User: The target is a bacterial Fe2OG dioxygenase domain-containing protein.

Target sequence: MPAGQPDLFAAAPALPPGFRHWDEAVPREEERALLEAFAALDFAAFAFHGHAGRRRVVSFGRAYDFEREALRDAPPIPPFLLALRGRVAALAGLAPETLGQVLVTEYPPGAAIGWHRDKAVFGDVLGVSLGAPCLFRLRRKAGASWQRASLRLEPRSAYLLRGPARTEWEHSIPPIAEGLRHSVTFRTLRGT

Starting binder: MDEDDTPEERRLKRELRRLLRELEAKVKDPEEKKRIVKMYRDAMRGQGSLEDAIYIFERLLKR

The predicted pose of the binder on its target:
Amino acid sequence: MPAGQPDLFAAAPALPPGFRHWDEAVPREEERALLEAFAALDFAAFAFHGHAGRRRVVSFGRAYDFEREALRDAPPIPPFLLALRGRVAALAGLAPETLGQVLVTEYPPGAAIGWHRDKAVFGDVLGVSLGAPCLFRLRRKAGASWQRASLRLEPRSAYLLRGPARTEWEHSIPPIAEGLRHSVTFRTLRGT
Amino acid sequence: MDEDDTPEERRLKRELRRLLRELEAKVKDPEEKKRIVKMYRDAMRGQGSLEDAIYIFERLLKR
């Protein structure tokens, strides 16, 4: 009896505590301007154990040095990202200046990012999704199995990873089937 | 421990194992071998992208 059945207990699994999500957090015209500006960025393939993967990245403010397992300085955050930083900071209740690291990521078709948590040097994480949509997956080990949750990140959406969502859950994005996705990730810096 | 893998994760792990065997026969540089094995281990343990590892291994086999 699929048709007409009340959906009392068929809801998608609850998103983790500390996860927030906003559709249409970025106006269409701002998205267009951002995507145009990204054409001038010096993306490099994300290195996975010294080998180039499919996704391409560029960092501003600070960058994580995977060999040293520490932060290093990166070029200043370009002016065209400052309005977006202000927008996501307001959504998260943060002063914009606390978002000291920005990562722009380009996901062509087939690109993915495997299960991970952002590095411990970072605090809160805010992501902005532009262009092609994607599936955003979350999981946390629960005894011998996994708790799982997911949502579709539509173009111009934003999310926040704070609290348990940031520290206990991993996240991933399976391969983008078609189109070009960009993300802009803003992070606070923890400690030092 | 990986009994809770999804069917797609199991398929990707099988493919990555196959590619590793082929690469072990072809790669001579000891430092490159170390990087390949580490990439494989991390992806198999959920500490890296299975899809990225497969993509990279396929490219290395085409060289």

Advisor: The structures and binding effects discussed here, however plausible, are computed rather than measured.

User: Could D to W at position 52, with I to L at 56, give the binder a tighter hold?

Advisor: No, the predicted hold is far looser. Both sit in helix 3, where D52 forms a salt bridge with target R55 and I56 rests against target F48, H51 and A52. Tryptophan removes the charge and leucine changes the branching. Either could matter, but the candidate has no reliable pose to inspect.

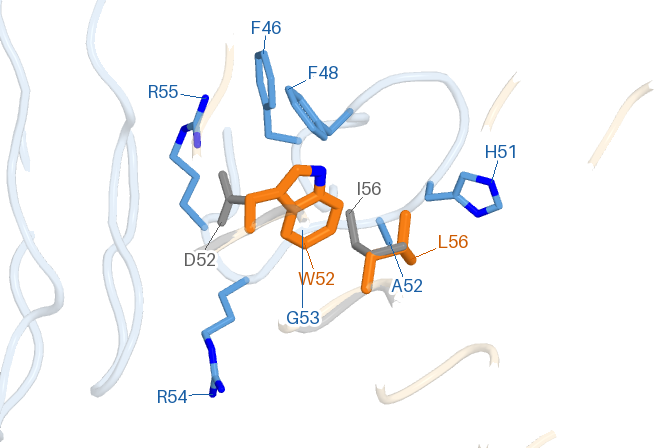
Substitutions at 52 and 56 on the earlier pose, near target F48, H51 and R55, with old side chains gray, new ones orange and target residues blue. Dashes in these pictures mark polar contacts in a single prediction; a bond that most other predictions lack is treated as absent in the text.

User: Does R to L at position 35, with I to A at 56, leave affinity intact?

Advisor: No, predicted affinity drops sharply, and the binding position becomes uncertain. R35, in helix 2, only grazes target H49 and H51. I suspect the alanine more, since it is too short to fill the space I56 occupies, though neither substitution is tested alone.

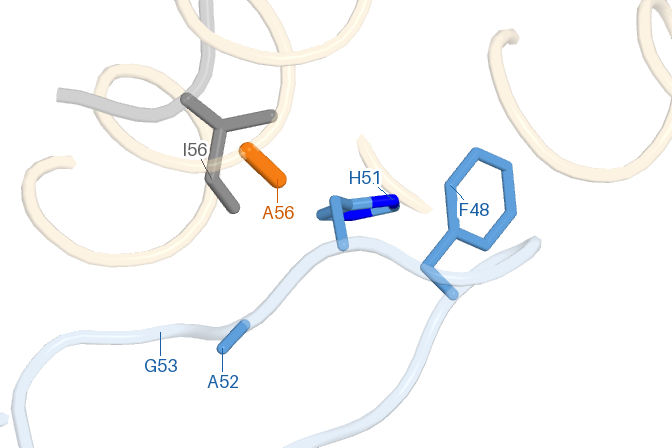
I to A at position 56, beside target F48, H51 and A52.

User: Would you expect G to A at position 48, with E to R at 51, to loosen the hold?

Advisor: Yes, the predicted hold loosens greatly, with no dependable pose. The loop residue G48 brushes target F48 and G114, while E51 in helix 3 lies against target A112 and P175. Arginine's reversed charge or alanine's stiffer backbone might be responsible.

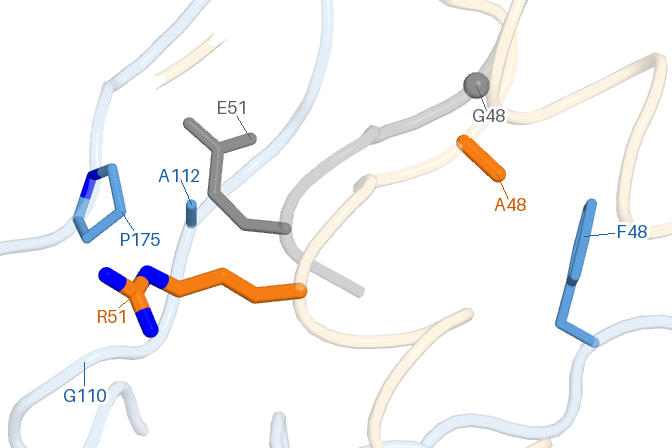
G to A at 48 and E to R at 51, near target F48, A112 and P175.

User: Is Q to Y at position 47, with E to Y at 51, expected to enhance or reduce affinity?

Advisor: It is expected to enhance it, and this becomes the working design. Y51 keeps the contacts with target A112 and P175 and adds G114, a small, largely nonpolar patch that plausibly suits a ring. Y47, in the loop, just reaches target W115. Elsewhere, binder E8 gains a salt bridge with target R137, while binder D4 and E32 lose hydrogen bonds, so the credit is hard to assign.

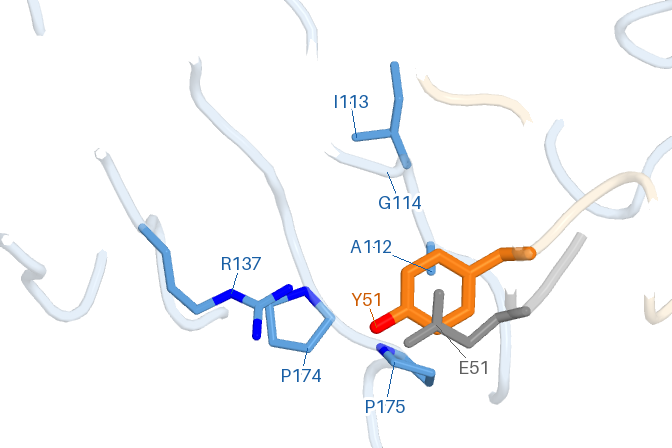
E to Y at position 51, with target A112, G114 and P175.

User: Could E to D at position 9, with G to H at 48, tighten the hold?

Advisor: No, the modelled hold is looser. E9, in helix 1, has a salt bridge with target R139 that the shorter aspartate loses here. G48 makes backbone hydrogen bonds with target G114 and W115, whereas the histidine leans on target F48 instead. Both losses probably cost something.

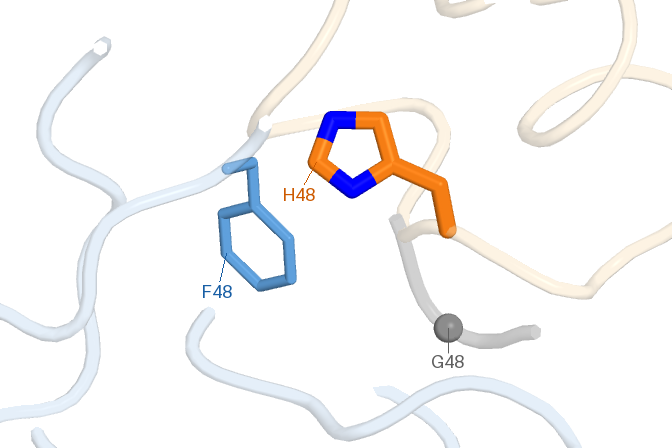
G to H at position 48 beside target F48, with the old binder laid onto the new pose.

User: Does G to H at position 48 leave affinity intact when paired with R to K at 59?

Advisor: No, predicted affinity falls. The histidine again trades the backbone bonds for contact with target F48, and K59 in helix 3 loses the arginine's hydrogen bond to the backbone of target A52. The binder shifts and several other contacts rearrange, so neither substitution can be singled out.

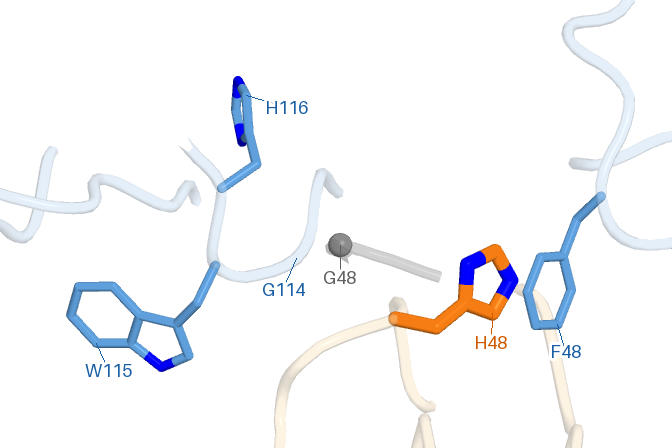
G to H at position 48, near target F48, G114 and W115.

User: Would you expect D to T at position 5, D to A at 42, Y to K at 55 and L to A at 60 to loosen the hold?

Advisor: Yes, it is predicted to loosen, and no convincing pose emerges. D5 has no steady contact, but D42 in helix 2 hydrogen-bonds to target H49, and in helix 3, Y55 covers target G53 and R54 while L60 meets target H51. The alanines likely remove useful contacts, and lysine puts a positive charge beside an arginine.

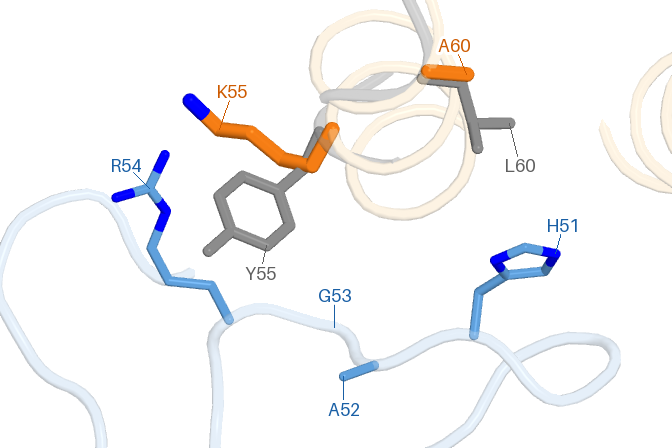
Y to K at 55 and L to A at 60 on the earlier pose, near target H51, G53 and R54.

User: Is S to F at position 49, with R to K at 59, likely to enhance or reduce affinity?

Advisor: The prediction is enhancement, and both substitutions join the working design. The loop serine touches only target F48, while phenylalanine nestles among target F46, F48 and F66. K59 preserves the bond to the backbone of target A52 this time. The aromatic packing is therefore the likelier source of the gain.

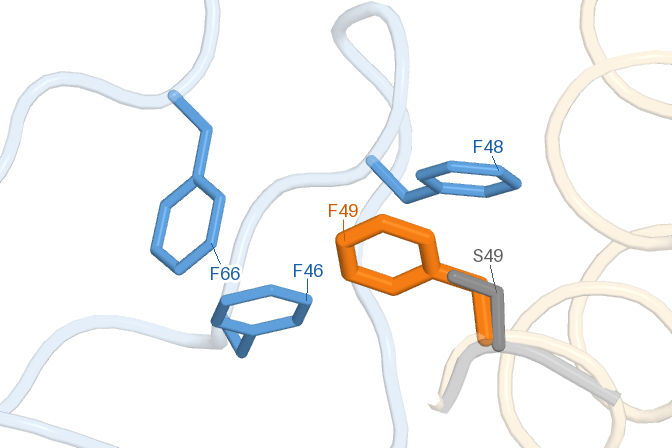
S to F at position 49, among target F46, F48 and F66.

User: Could G to K at position 46, with G to H at 48, give a tighter hold?

Advisor: Yes, the predicted hold is tighter, and both are carried forward. K46, in the loop, gives up glycine's faint touch on target W115. The histidine now keeps the backbone bonds to target G114 and W115 while packing against target F66, I113 and H116. Binder E9 also gains a hydrogen bond to W115. Perhaps the neighbouring F49 or K46 helps seat the histidine differently.

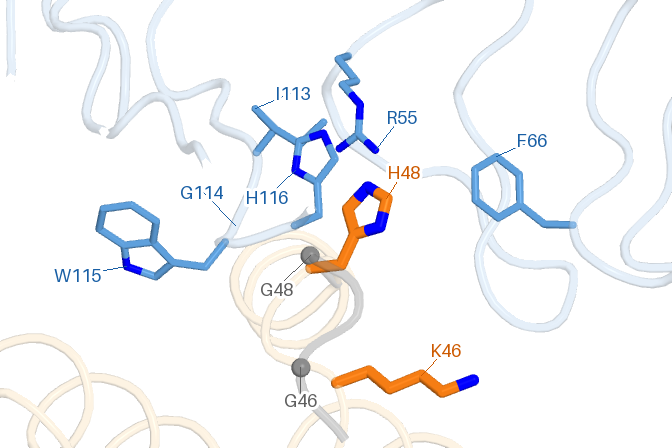
G to K at 46 and G to H at 48, with target F66 and I113 through H116.

User: Does E to D at position 9, with A to K at 53, leave affinity intact?

Advisor: No, computed affinity drops steeply, without a trustworthy pose. E9 links to target W115 and R139, and shortening it may disturb those bonds. A53, in helix 3, sits at the edge of target F48, where a long, charged lysine may fit poorly.

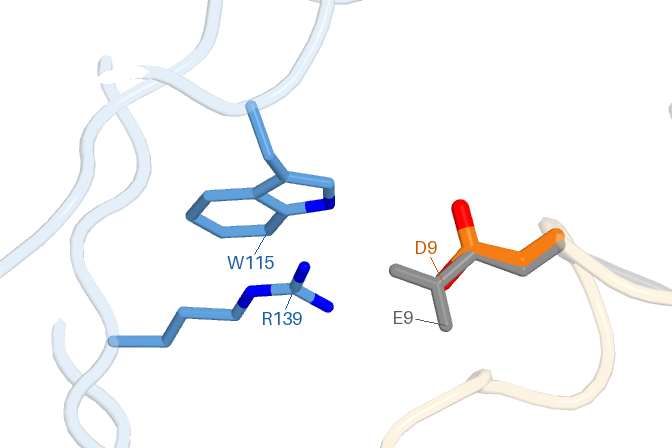
E to D at position 9 on the earlier pose, beside target W115 and R139.

User: Would you expect D to F at position 4, D to Y at 42, F to N at 49 and Y to W at 51 to loosen the hold?

Advisor: Yes, it loosens greatly in the prediction. F4 forfeits a salt bridge with target K141, and Y42 the hydrogen bond to target H49. The small, polar N49 retains target F48 but loses F46 and F66. W51 spreads further, onto target I113 and P174, yet any benefit seems outweighed by the losses.

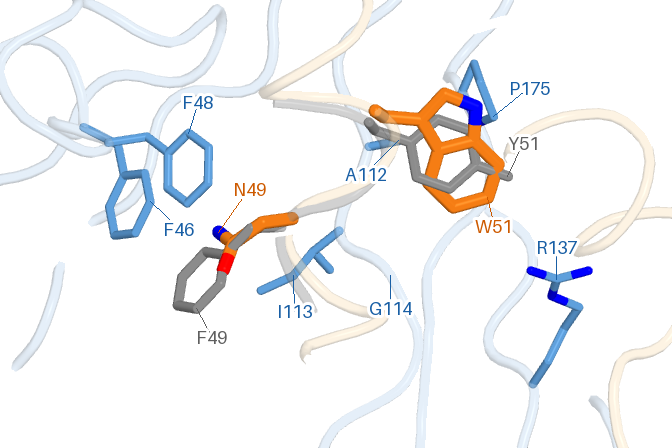
F to N at 49 and Y to W at 51, near target F46, F48, A112 and P175.

User: Is A to E at position 53, with E to R at 58, expected to enhance or reduce affinity?

Advisor: It is expected to reduce it greatly. Position 58, in helix 3, has no steady target contact either way. E53 presses a charged group against target F48, and binder K38, D42 and A43 lose contacts with target F48 or H49. Together with the lysine candidate, this suggests that position 53 should stay small and uncharged.

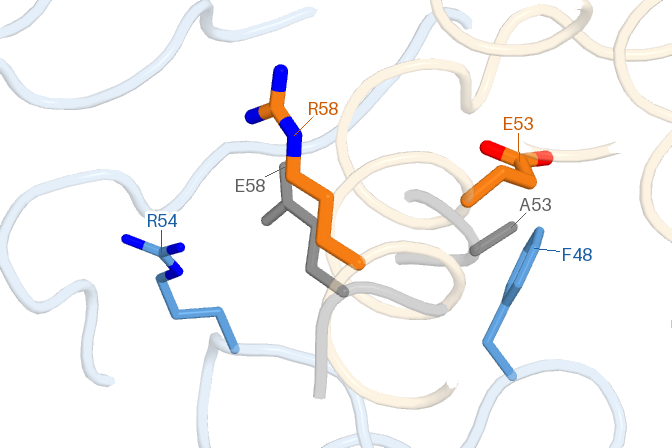
A to E at 53 and E to R at 58, with target F48 and R54.

User: Could D to N at position 2, E to D at 9, K to D at 38 and R to K at 45 tighten the hold?

Advisor: Yes, the modelled hold is tighter, making this the working design. Positions 2 and 45 make no steady target contact, and D38 in helix 2 has less contact with target H49 than the lysine. D9 loses the bond to target W115 but keeps the R139 salt bridge, so aspartate can reach in this setting. Binder T6 newly rests on target W146. These contacts do not clearly explain the gain.

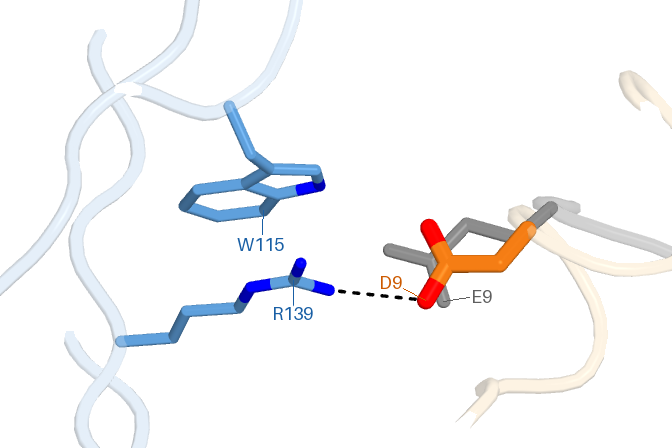
E to D at position 9, with target W115 and R139.

User: Does going back from D to E at position 9, and from H to G at 48, leave affinity intact?

Advisor: No, predicted affinity drops. The salt bridge to target R139 and the loop's backbone bonds survive, but glycine has no side chain to lay against target F66, I113 and H116. That plausibly contributes, though binder T6 also leaves target W146.

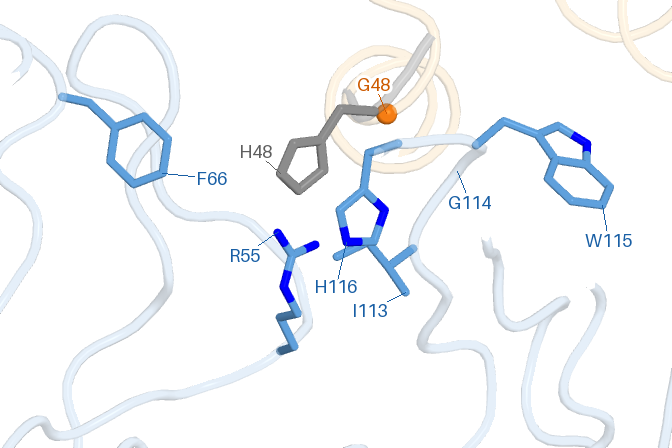
H to G at position 48, near target F66, I113 and H116.

User: Would you expect T to M at position 6, with Y to E at 55, to loosen the hold?

Advisor: No, the predicted hold is about the same, and the working design stays. M6, in the loop before helix 1, extends from target W146 to R139 and R148. E55 gives up target G53 but still lies against R54 and hydrogen-bonds to its backbone. The substitutions may each be neutral, or may cancel.

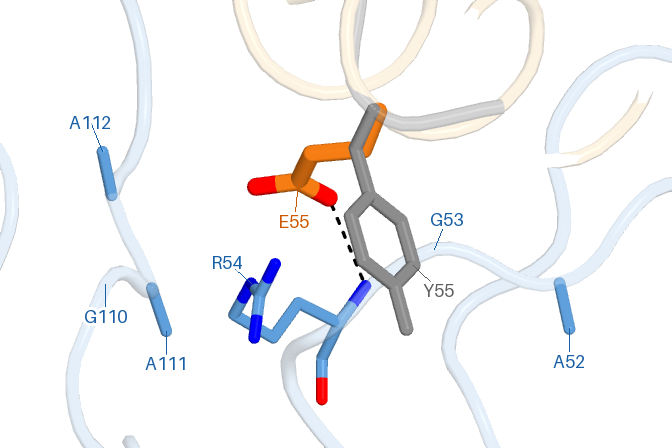
Y to E at position 55, beside target G53 and R54.

User: Is T to I at position 6, Y to I at 47, D to Y at 52 and Y to S at 55 expected to enhance or reduce affinity?

Advisor: A large reduction is expected, with no credible pose. T6 rests on target W146, and Y47 only skims the target. D52 touches target F46 and pairs with R55, a salt bridge tyrosine cannot make, while serine offers little surface to target G53 and R54. As with tryptophan at 52, the lost charge is a suspect but is not isolated.

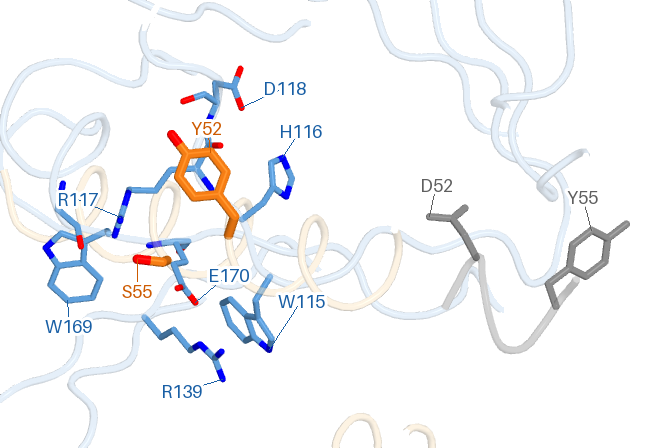
D to Y at 52 and Y to S at 55 on the earlier pose, with target residues including W115, H116 and R139.

User: Which design comes out best, and what does this target want?

Advisor: The best is the candidate that introduces N2, D9, D38 and K45, which is predicted to bind far better than the start: MNEDDTPEDRRLKRELRRLLRELEAKVKDPEEKKRIVDMYRDAMKKYHFLYDAIYIFEKLLKR

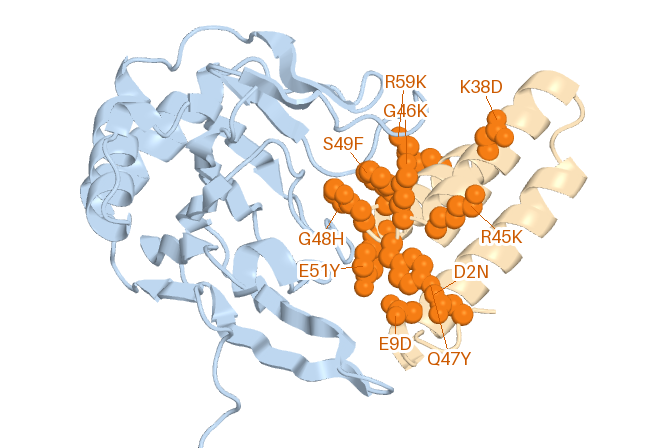
The final complex, with the target pale blue, the binder pale orange and side chains that differ from the start as orange spheres.

The predictions favor rings in the binder's central loop and the start of helix 3: F49 among the target's phenylalanines, Y51 over target A112, G114 and P175, and H48, provided its backbone stays bonded to target G114 and W115. Binder M39, A43, I56 and L60 supply nonpolar packing around target F48 and H51, while D42 and K59 hydrogen-bond to target H49 and A52. Acidic side chains at binder positions 4, 8, 9 and 52 meet target K141, R137, R139 and R55, respectively.

The predictions disfavor long, charged residues at 53, a small polar residue at 49, aromatics at 52 and replacing I56, although each of these lessons comes from combined substitutions.